# A helical minibinder on the strands of a DUF4440 protein

## Helices 1 and 3 against the sheet

The starting design is a 67-residue minibinder that lays its first and third helices across the strands of its target, a DUF4440 domain-containing protein from Gammaproteobacteria.

Starting design: MRSFKREILLDVIYMIRDERLRKGGLTEEDVDAIFDRLERKYGPYLEEDPELREWFDDLREKIKEVV

Target: MSDLSDIKKTREHWYTAYFQGDTDVLQKIEASDFYVTSPKGKEDRVTRYDTIKQAMEKGKWFKTSITLEEDALEYLLNDRKAMVLGHGRTIENGAPLLEMAFEEKWVKSKSGWQVQALHLNKVS

Co-folded model of the target and the binder:
């Protein structure tokens, strides 16, 4: 399987795990130094997983039927690193939930491709 | 309050796609040419917003690392 195909497949698993709140799977896909930036600031892996776990305990994490609608997407890669540049939105029960432009940084590890950073540039 | 990051990123995505279709690849020189054009298009906004300027310059360098 090519590097591009590996990243595309892993991204699908990554989004699925995130919306399911499956931090065990996220921990395998996200690099040990993974972080997210957004207008709200920077969030490391530990904080991210604690937030997901707490929301899951309260029943406030995403419900089923979340889909991703990406209307622009570009993959850039060499044999060790990649970037995914994108624009899209999440859809919950047929309604847009969150629209964003984003940049993902991916690195190839011994176990496969892992996401190292996600930069979210939300529209309000 | 308007976010030019979204507009710039969309332009980057489509300009990269167009360059790849035309040349069958993308070089660091192509990336610099794309960003030089975008600097002219968004120049006034980049001058007025240091955070946007920093993000713009950083995005250029990050893309060059992977081409």
């Amino acid at each position: 399987m090519s590097d591009l195909s590996d990243i595309k497949k892993t991204r699908e698993h990554w989004y699925t795990a995130y919306f399911q709140g499956d931090t065990d799977v996220l921990q395998k896909i996200e690099a040990s130094d993974f972080y997210v930036t957004s207008p709200k600031g920077k969030e490391d892996r530990v904080t991210r997983y604690d937030t997901i776990k707490q929301a899951m305990e309260k029943g406030k994490w995403f419900k089923t039927s979340i889909t991703l609608e990406e209307d622009a997407l570009e993959y850039l890669l060499n044999d060790r690193k990649a970037m995914v540049l994108g624009h899209g939105r999440t859809i919950e029960n047929g309604a847009p939930l969150l629209e964003m432009a984003f940049e993902e940084k991916w690195v190839k590890s011994k176990s496969g491709w892992q996401v190292q950073a996600l930069h979210l540039n939300k529209v309000s | 309050m308007r976010s030019f990051k979204r507009e710039i990123l969309l332009d980057v995505i489509y300009m990269i796609r167009d360059e790849r279709l035309r040349k069958g690849g993308l070089t660091e020189e192509d990336v610099d040419a794309i960003f030089d054009r975008l600097e002219r298009k968004y120049g006034p906004y980049l001058e007025e917003d240091p955070e946007l300027r920093e993000w713009f310059d950083d995005l250029r360098e990050k893309i060059k690392e992977v081409v």

Binder Leu9, Ile13 and Ile63 gather around target Leu85, while binder Arg17 and Arg20 pair with target Glu74. Throughout, residues numbered up to 67 are the binder's and higher numbers are the target's. All structures and effects on binding are computed predictions, not measurements. Each mutant is built on and compared with the baseline, the best design so far.

## Along both helices

Q: Is Arg6 to Tyr predicted to weaken or strengthen association with the target?

A: It strengthens the predicted association and becomes the baseline. This helix 1 position gives up a salt bridge to target Glu99, keeps a hydrogen bond to His87, and adds Met100 and Asn121 to its packing against Ala101 and Val123. A broad ring probably suits this stretch of sheet.

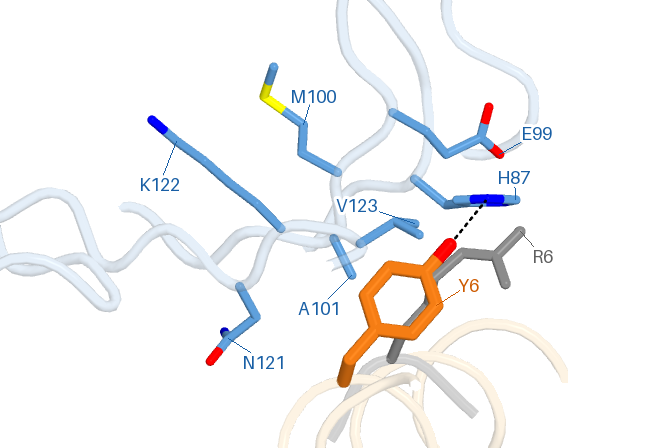
Arg6 to Tyr, with the old side chain gray, the new one orange and target residues, including His87 and Met100, blue. These views use one predicted model apiece and draw its polar contacts as dashes; some don't hold up in repeat predictions, and the text doesn't count them.

Q: Is a mutant with Leu10 to Ala, Tyr14 to Asp and Lys62 to Leu expected to keep, gain or lose binding?

A: A large loss is expected. Ala10 hardly reaches target His87, Asp14 abandons Ala72 and His87, and Leu62 on helix 3 trades the Glu103 salt bridge for contact with Lys105. Uncovering His87 may be costly, though no substitution is isolated.

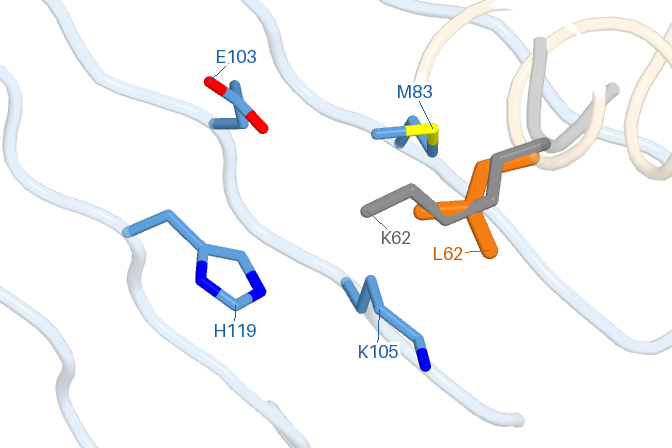
Lys62 to Leu beside target Met83, Glu103 and Lys105.

Q: How does combining Ile13 to Ala, Arg20 to Tyr and Lys62 to Arg compare with the baseline?

A: It probably underperforms by far. Arg62 preserves the salt bridge to target Glu103, but Ala13 is too short to cover Leu85 and Gly86. Tyr20 rests on Leu76, forfeiting arginine's bonds to Glu74 and the Tyr75 backbone.

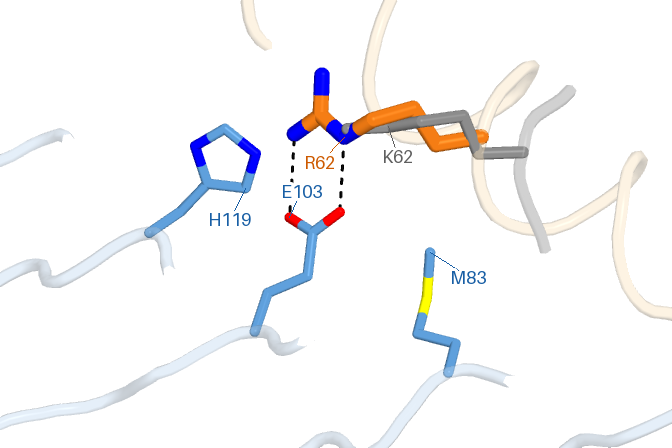
Lys62 to Arg beside target Met83 and Glu103.

Q: Should Tyr6 to Gln with Arg20 to Ala and Leu59 to Phe be considered a gain-of-binding mutant?

A: No, it is predicted to lose binding. Phe59 reaches target Leu85, but Gln6, now bonded to the Lys122 backbone, covers less surface than the ring did. Ala20 cannot pair with Glu74 or bond to Tyr75.

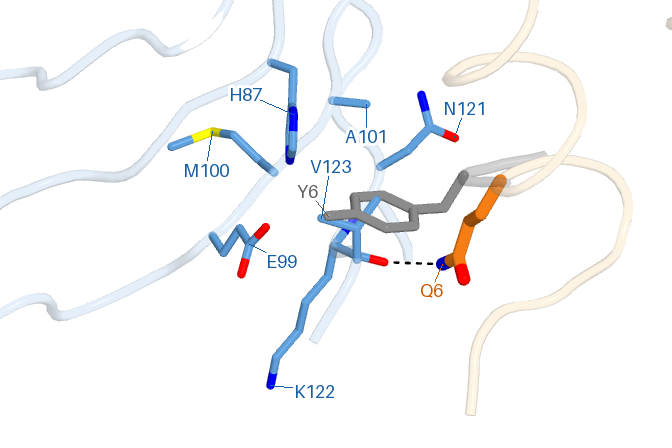
Tyr6 to Gln near target His87, Lys122 and Val123.

Q: Do Arg2 to Phe, Ile13 to His and Val66 to Ile together weaken or strengthen the modelled association?

A: They greatly weaken it in the prediction, leaving no reliable placement. Polar histidine may suit target Leu85 poorly, but the changes at binder Arg2, by target Val123, and binder Val66, by target Leu76, could also matter.

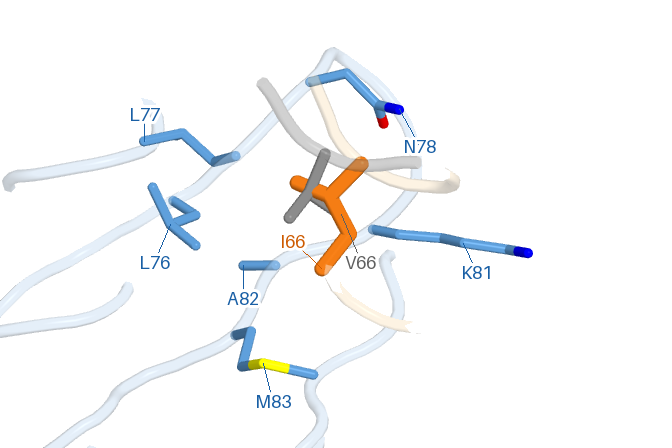
Val66 to Ile near target Leu76, Lys81 and Met83.

Q: Would Met1 to Asn, Tyr14 to Phe and Val67 to Tyr be expected to keep, gain or lose binding?

A: A large loss is predicted. Phe14 still meets target Ala72 but lacks the hydroxyl that bonds to His87. Asn1 grazes Ser124, Tyr67 settles on Leu76, and binder Val66 loses its backbone bond to target Leu77. These modest changes do not readily explain so large a drop.

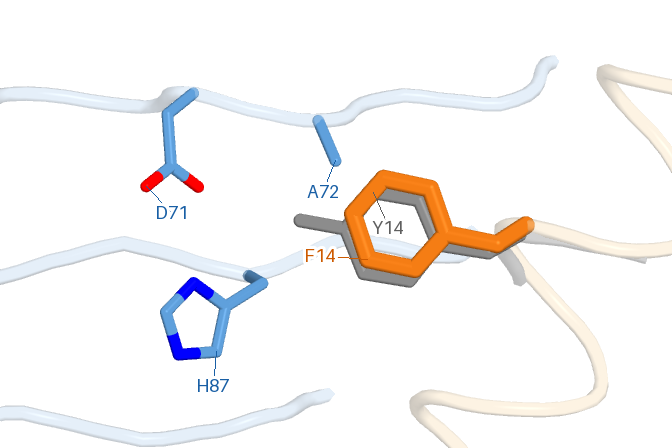
Tyr14 to Phe near target Ala72 and His87.

Q: How does Tyr6 to Asp alone measure up against the baseline?

A: It probably falls far short. Asp6 retains only target Val123, losing His87, Met100, Ala101 and Asn121. A short carboxylate cannot supply the ring's surface, and nearby Glu99 may repel it.

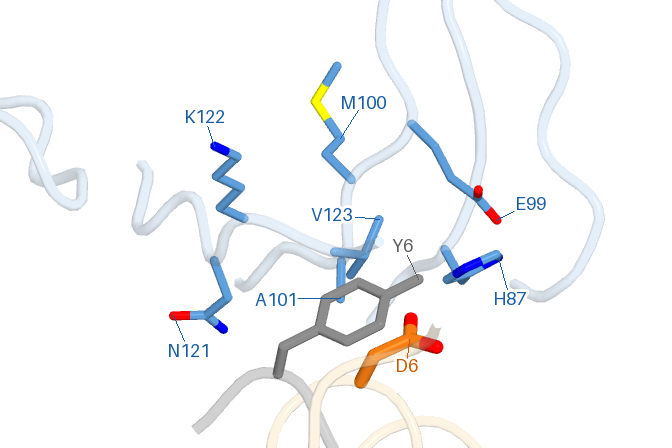
Tyr6 to Asp near target His87, Glu99 and Val123.

Q: Do Leu10 to Ala, Leu26 to Tyr and Val66 to Ala amount to a gain of binding?

A: No, predicted binding falls sharply and the binder's position becomes uncertain. In the baseline, Leu10 covers target His87, Val66 nestles among Leu76, Lys81, Ala82 and Met83, and loop residue Leu26 brushes Leu76. The alanines plausibly strip nonpolar surface from both helices.

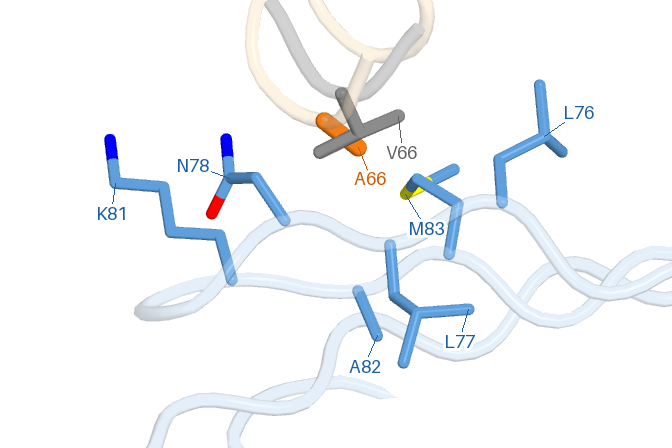
Val66 to Ala near target Leu76, Ala82 and Met83.

## From Glu74 across to Asn121

Q: Do Ile13 to Leu, Ile16 to Leu and Arg17 to Phe weaken or strengthen the association?

A: They are predicted to weaken it greatly, and no dependable complex emerges. The original helix 1 residues cover target Glu74, Leu76, Leu85 and Gly86. Leucine branches differently from isoleucine, and phenylalanine removes a positive charge beside Glu74, so either shape or charge could be responsible.

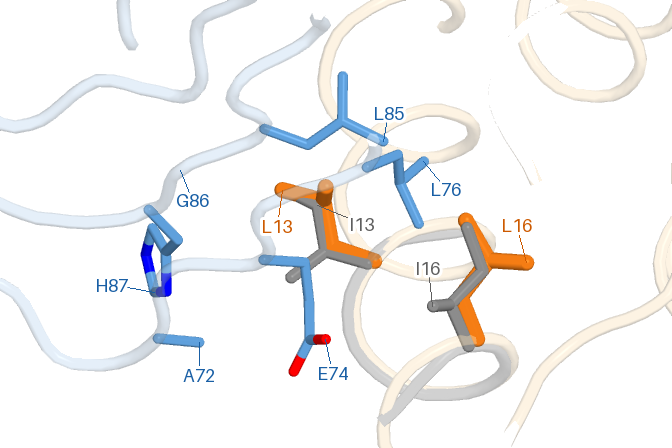
Ile13 to Leu and Ile16 to Leu, laid onto the earlier design's pose, near target Glu74, Leu76 and Leu85.

Q: Is binding likely to be kept, gained or lost with Arg2 to Gln, Ile13 to Tyr and Arg20 to Val?

A: A heavy loss is predicted, with no trustworthy geometry to inspect. Tyrosine may be too bulky over target Leu85 and Gly86, and valine cannot reproduce the salt bridge from Arg20 to Glu74.

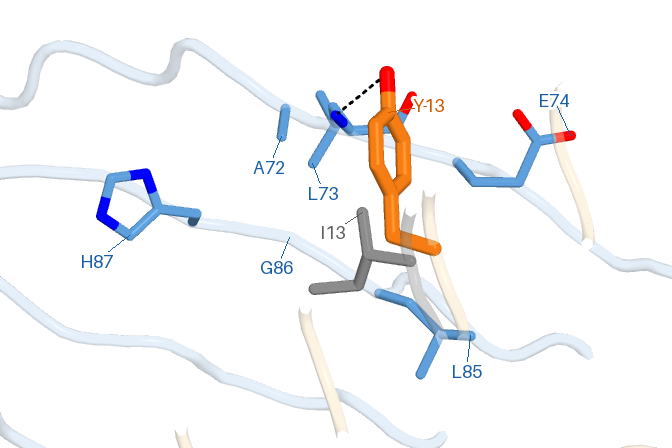
Ile13 to Tyr near target Ala72, Leu85 and Gly86.

Q: How do Tyr6 to Gln, Leu9 to Ile and Leu59 to Phe fare against the baseline?

A: They probably match it, and the baseline stays. Gln6 exchanges the bond to target His87 for one to the Asn121 backbone. Ile9 leaves Phe102 for Glu103 and Asn121, while Phe59 spreads over Met83, Leu85 and Glu103, perhaps offsetting the lost tyrosine. The earlier Gln6 and Phe59 mutant does worse, suggesting that Arg20, Ile9 or both help.

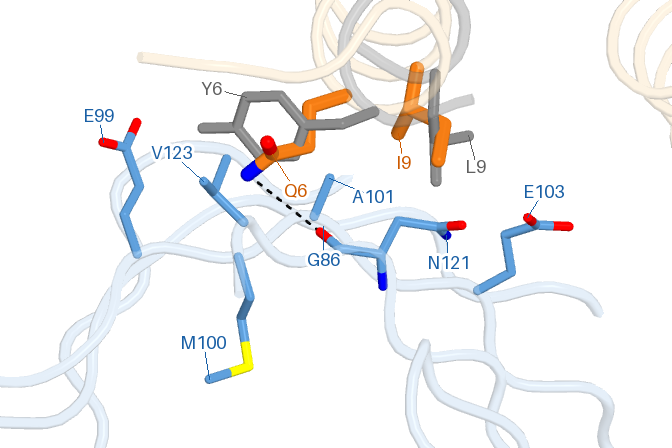
Tyr6 to Gln and Leu9 to Ile near target Ala101, Glu103 and Asn121.

Q: Should Lys5 to Gln with Ile16 to Met and Glu65 to Gly count as a gain of binding?

A: No, the computed loss is large, and the binder cannot be placed with confidence. Glycine removes the salt bridge to target Lys81 and may fray helix 3. Flexible methionine may fit Glu74 and Leu76 less snugly than Ile16, whereas Lys5 has only a glancing contact with Asn121 to lose.

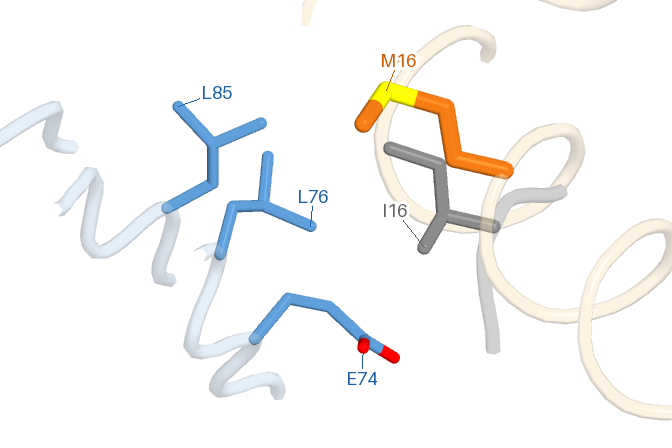
Ile16 to Met near target Glu74 and Leu76.

Q: Do Arg2 to Met, Tyr6 to Asp and Val66 to Trp weaken or strengthen the association?

A: They greatly weaken the predicted association, leaving its arrangement unresolved. Asp6 is already damaging alone, so it could suffice. Tryptophan might also crowd the niche by target Leu76 and Met83.

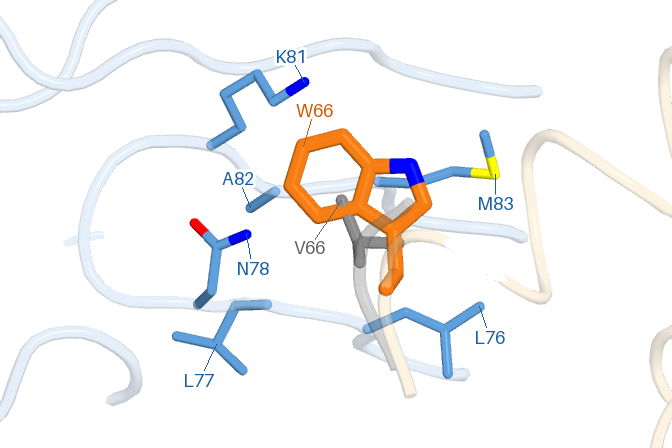
Val66 to Trp near target Leu76, Lys81 and Met83.

Q: Are Lys5 to Leu, Ile13 to Val and Leu59 to Val expected to keep, gain or lose binding?

A: They are expected to lose binding. Leu5 only skims the target and Val59 meets Glu103, while the shorter Val13 shifts from Leu85 and Gly86 to Ala72 and Glu74. Binder Tyr6 also switches its hydrogen bond from target His87 to Asp71, suggesting that helix 1 slips.

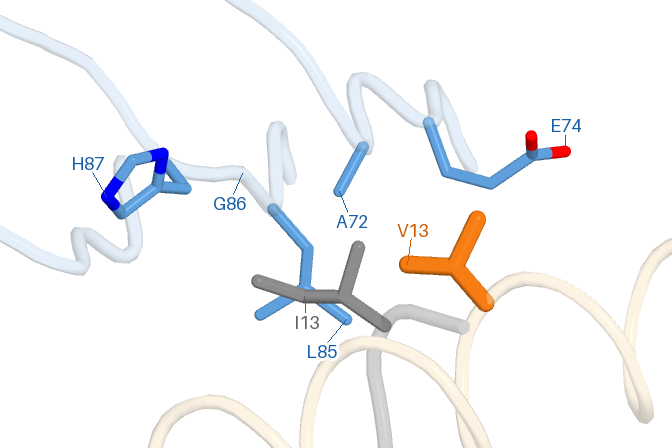
Ile13 to Val near target Ala72, Glu74 and Leu85.

## Around Met83, Leu85 and Glu103

Q: How does a mutant carrying Met1 to His, Glu19 to Thr and Lys62 to Tyr compare with the baseline?

A: It probably outperforms it, and all three substitutions carry forward. Tyr62 surrenders the salt bridge to target Glu103 but lies against Lys81, Met83 and Lys105, whose long side chains can cradle a ring. Binder Trp55 now bonds to Glu103. The His1 backbone bonds to Ser124, and Thr19 stays off the interface. Tyr62 is a plausible contributor, though never tested alone.

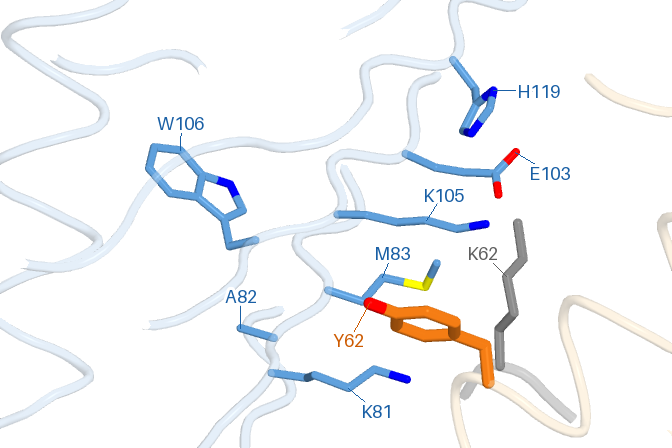
Lys62 to Tyr near target Lys81, Met83 and Lys105.

Q: Is Ile13 to Thr a gain-of-binding substitution?

A: No, it is predicted to lose binding. Thr13 keeps target Leu85 but no longer reaches Gly86. Glycine leaves a hollow in the sheet that isoleucine probably fills better than the smaller, polar threonine.

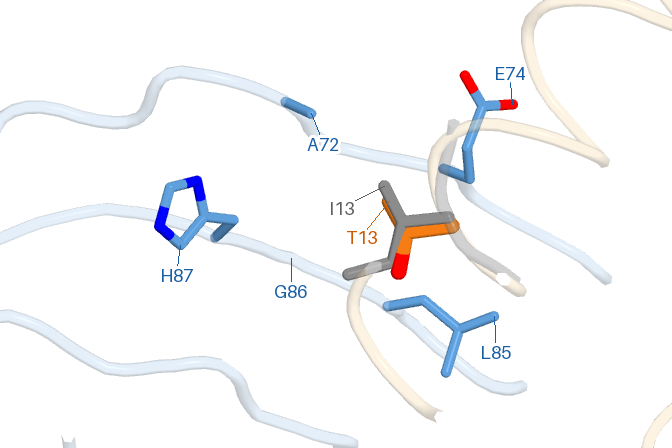
Ile13 to Thr near target Leu85 and Gly86.

Q: Does Ile13 to Thr, joined by Val31 to Ile and Trp55 to His, weaken or strengthen the association?

A: It is predicted to do neither, so the baseline stands. Thr13 again meets only target Leu85, Ile31 on helix 2 makes no steady contact, and His55 keeps the hydrogen bond to Glu103. The added substitutions seem to offset threonine's cost, but the contacts do not show how.

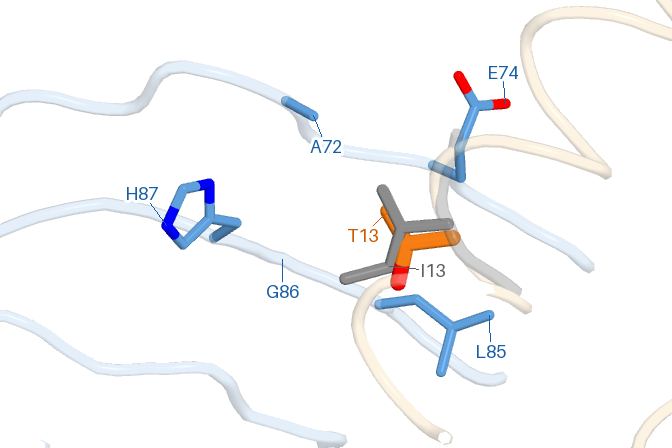
Ile13 to Thr near target Ala72, Leu85 and Gly86.

Q: Would Leu9 to Val, Ile63 to Leu and Val67 to Ala keep, gain or lose binding?

A: A gain is expected, and this mutant becomes the baseline. Val9 releases target Phe102 but keeps Ala101 and Glu103, Leu63 adds Leu85 to Leu76 and Met83, and Ala67 remains peripheral. Binder Arg17 regains its Glu74 salt bridge, although binder Tyr14 loses Ala72 and His87. The reshaped side chains may jointly seat the helices better.

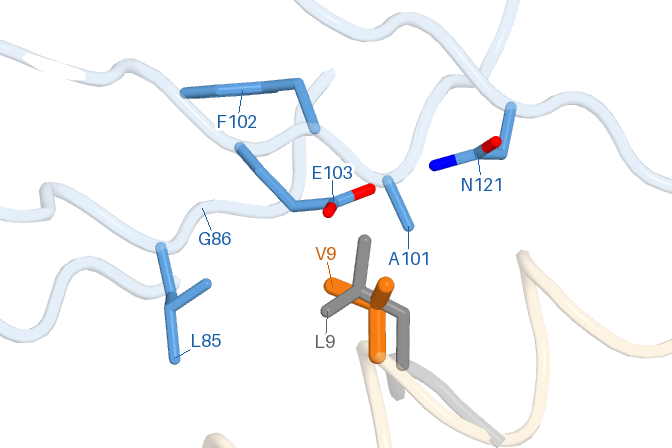
Leu9 to Val near target Ala101, Phe102 and Glu103.

Q: How do Val9 to Ile, Tyr62 to Gln and Leu63 to Ile compare with the baseline?

A: They probably underperform it. Ile9 keeps the same partners, but Gln62, despite bonding to target Lys105, gives up Lys81 and Ala82. Ile63 withdraws from Leu85 and binder Trp55 loses Glu103, which points to a looser helix 3.

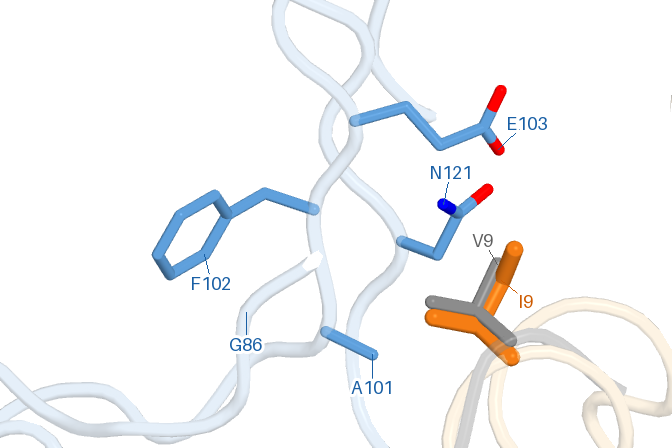
Val9 to Ile near target Ala101 and Glu103.

## The whole interface

The best design carries Met1 to His, Arg6 to Tyr, Leu9 to Val, Glu19 to Thr, Lys62 to Tyr, Ile63 to Leu and Val67 to Ala. It is predicted to bind far better than the start, with a confidently modelled interface.

Final design: HRSFKYEIVLDVIYMIRDTRLRKGGLTEEDVDAIFDRLERKYGPYLEEDPELREWFDDLREYLKEVA

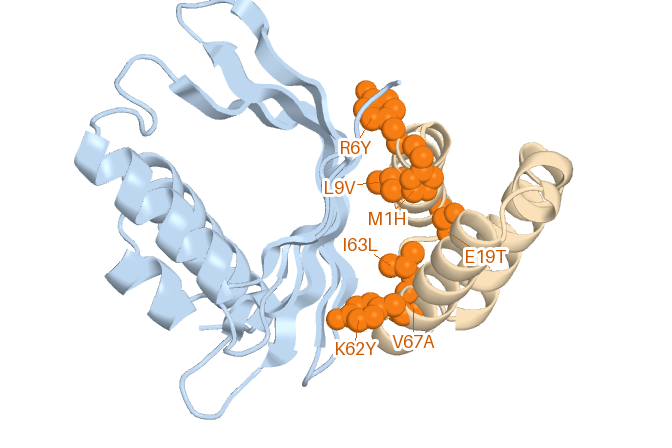
The final complex, with the target pale blue, the binder pale orange and side chains that differ from the start as orange spheres.

On helix 1, the predictions favor tyrosine at position 6, spanning target His87 to Val123, and isoleucine at 13, over Leu85 and Gly86. Single substitutions support both choices. Combined mutants suggest a branched nonpolar residue at 9, retaining Leu10 and Ile16, and arginines at 17 and 20 facing target Glu74.

On helix 3, where all the evidence comes from combinations, they favor a hydrogen-bond donor at 55 for target Glu103, tyrosine at 62 against Met83, leucine at 63 reaching Leu85, glutamate at 65 for Lys81 and valine at 66 beside Leu76. They disfavor aspartate at 6 and, with less certainty, smaller or bulkier residues at 13, resizing Val66 and removing the charge at 20.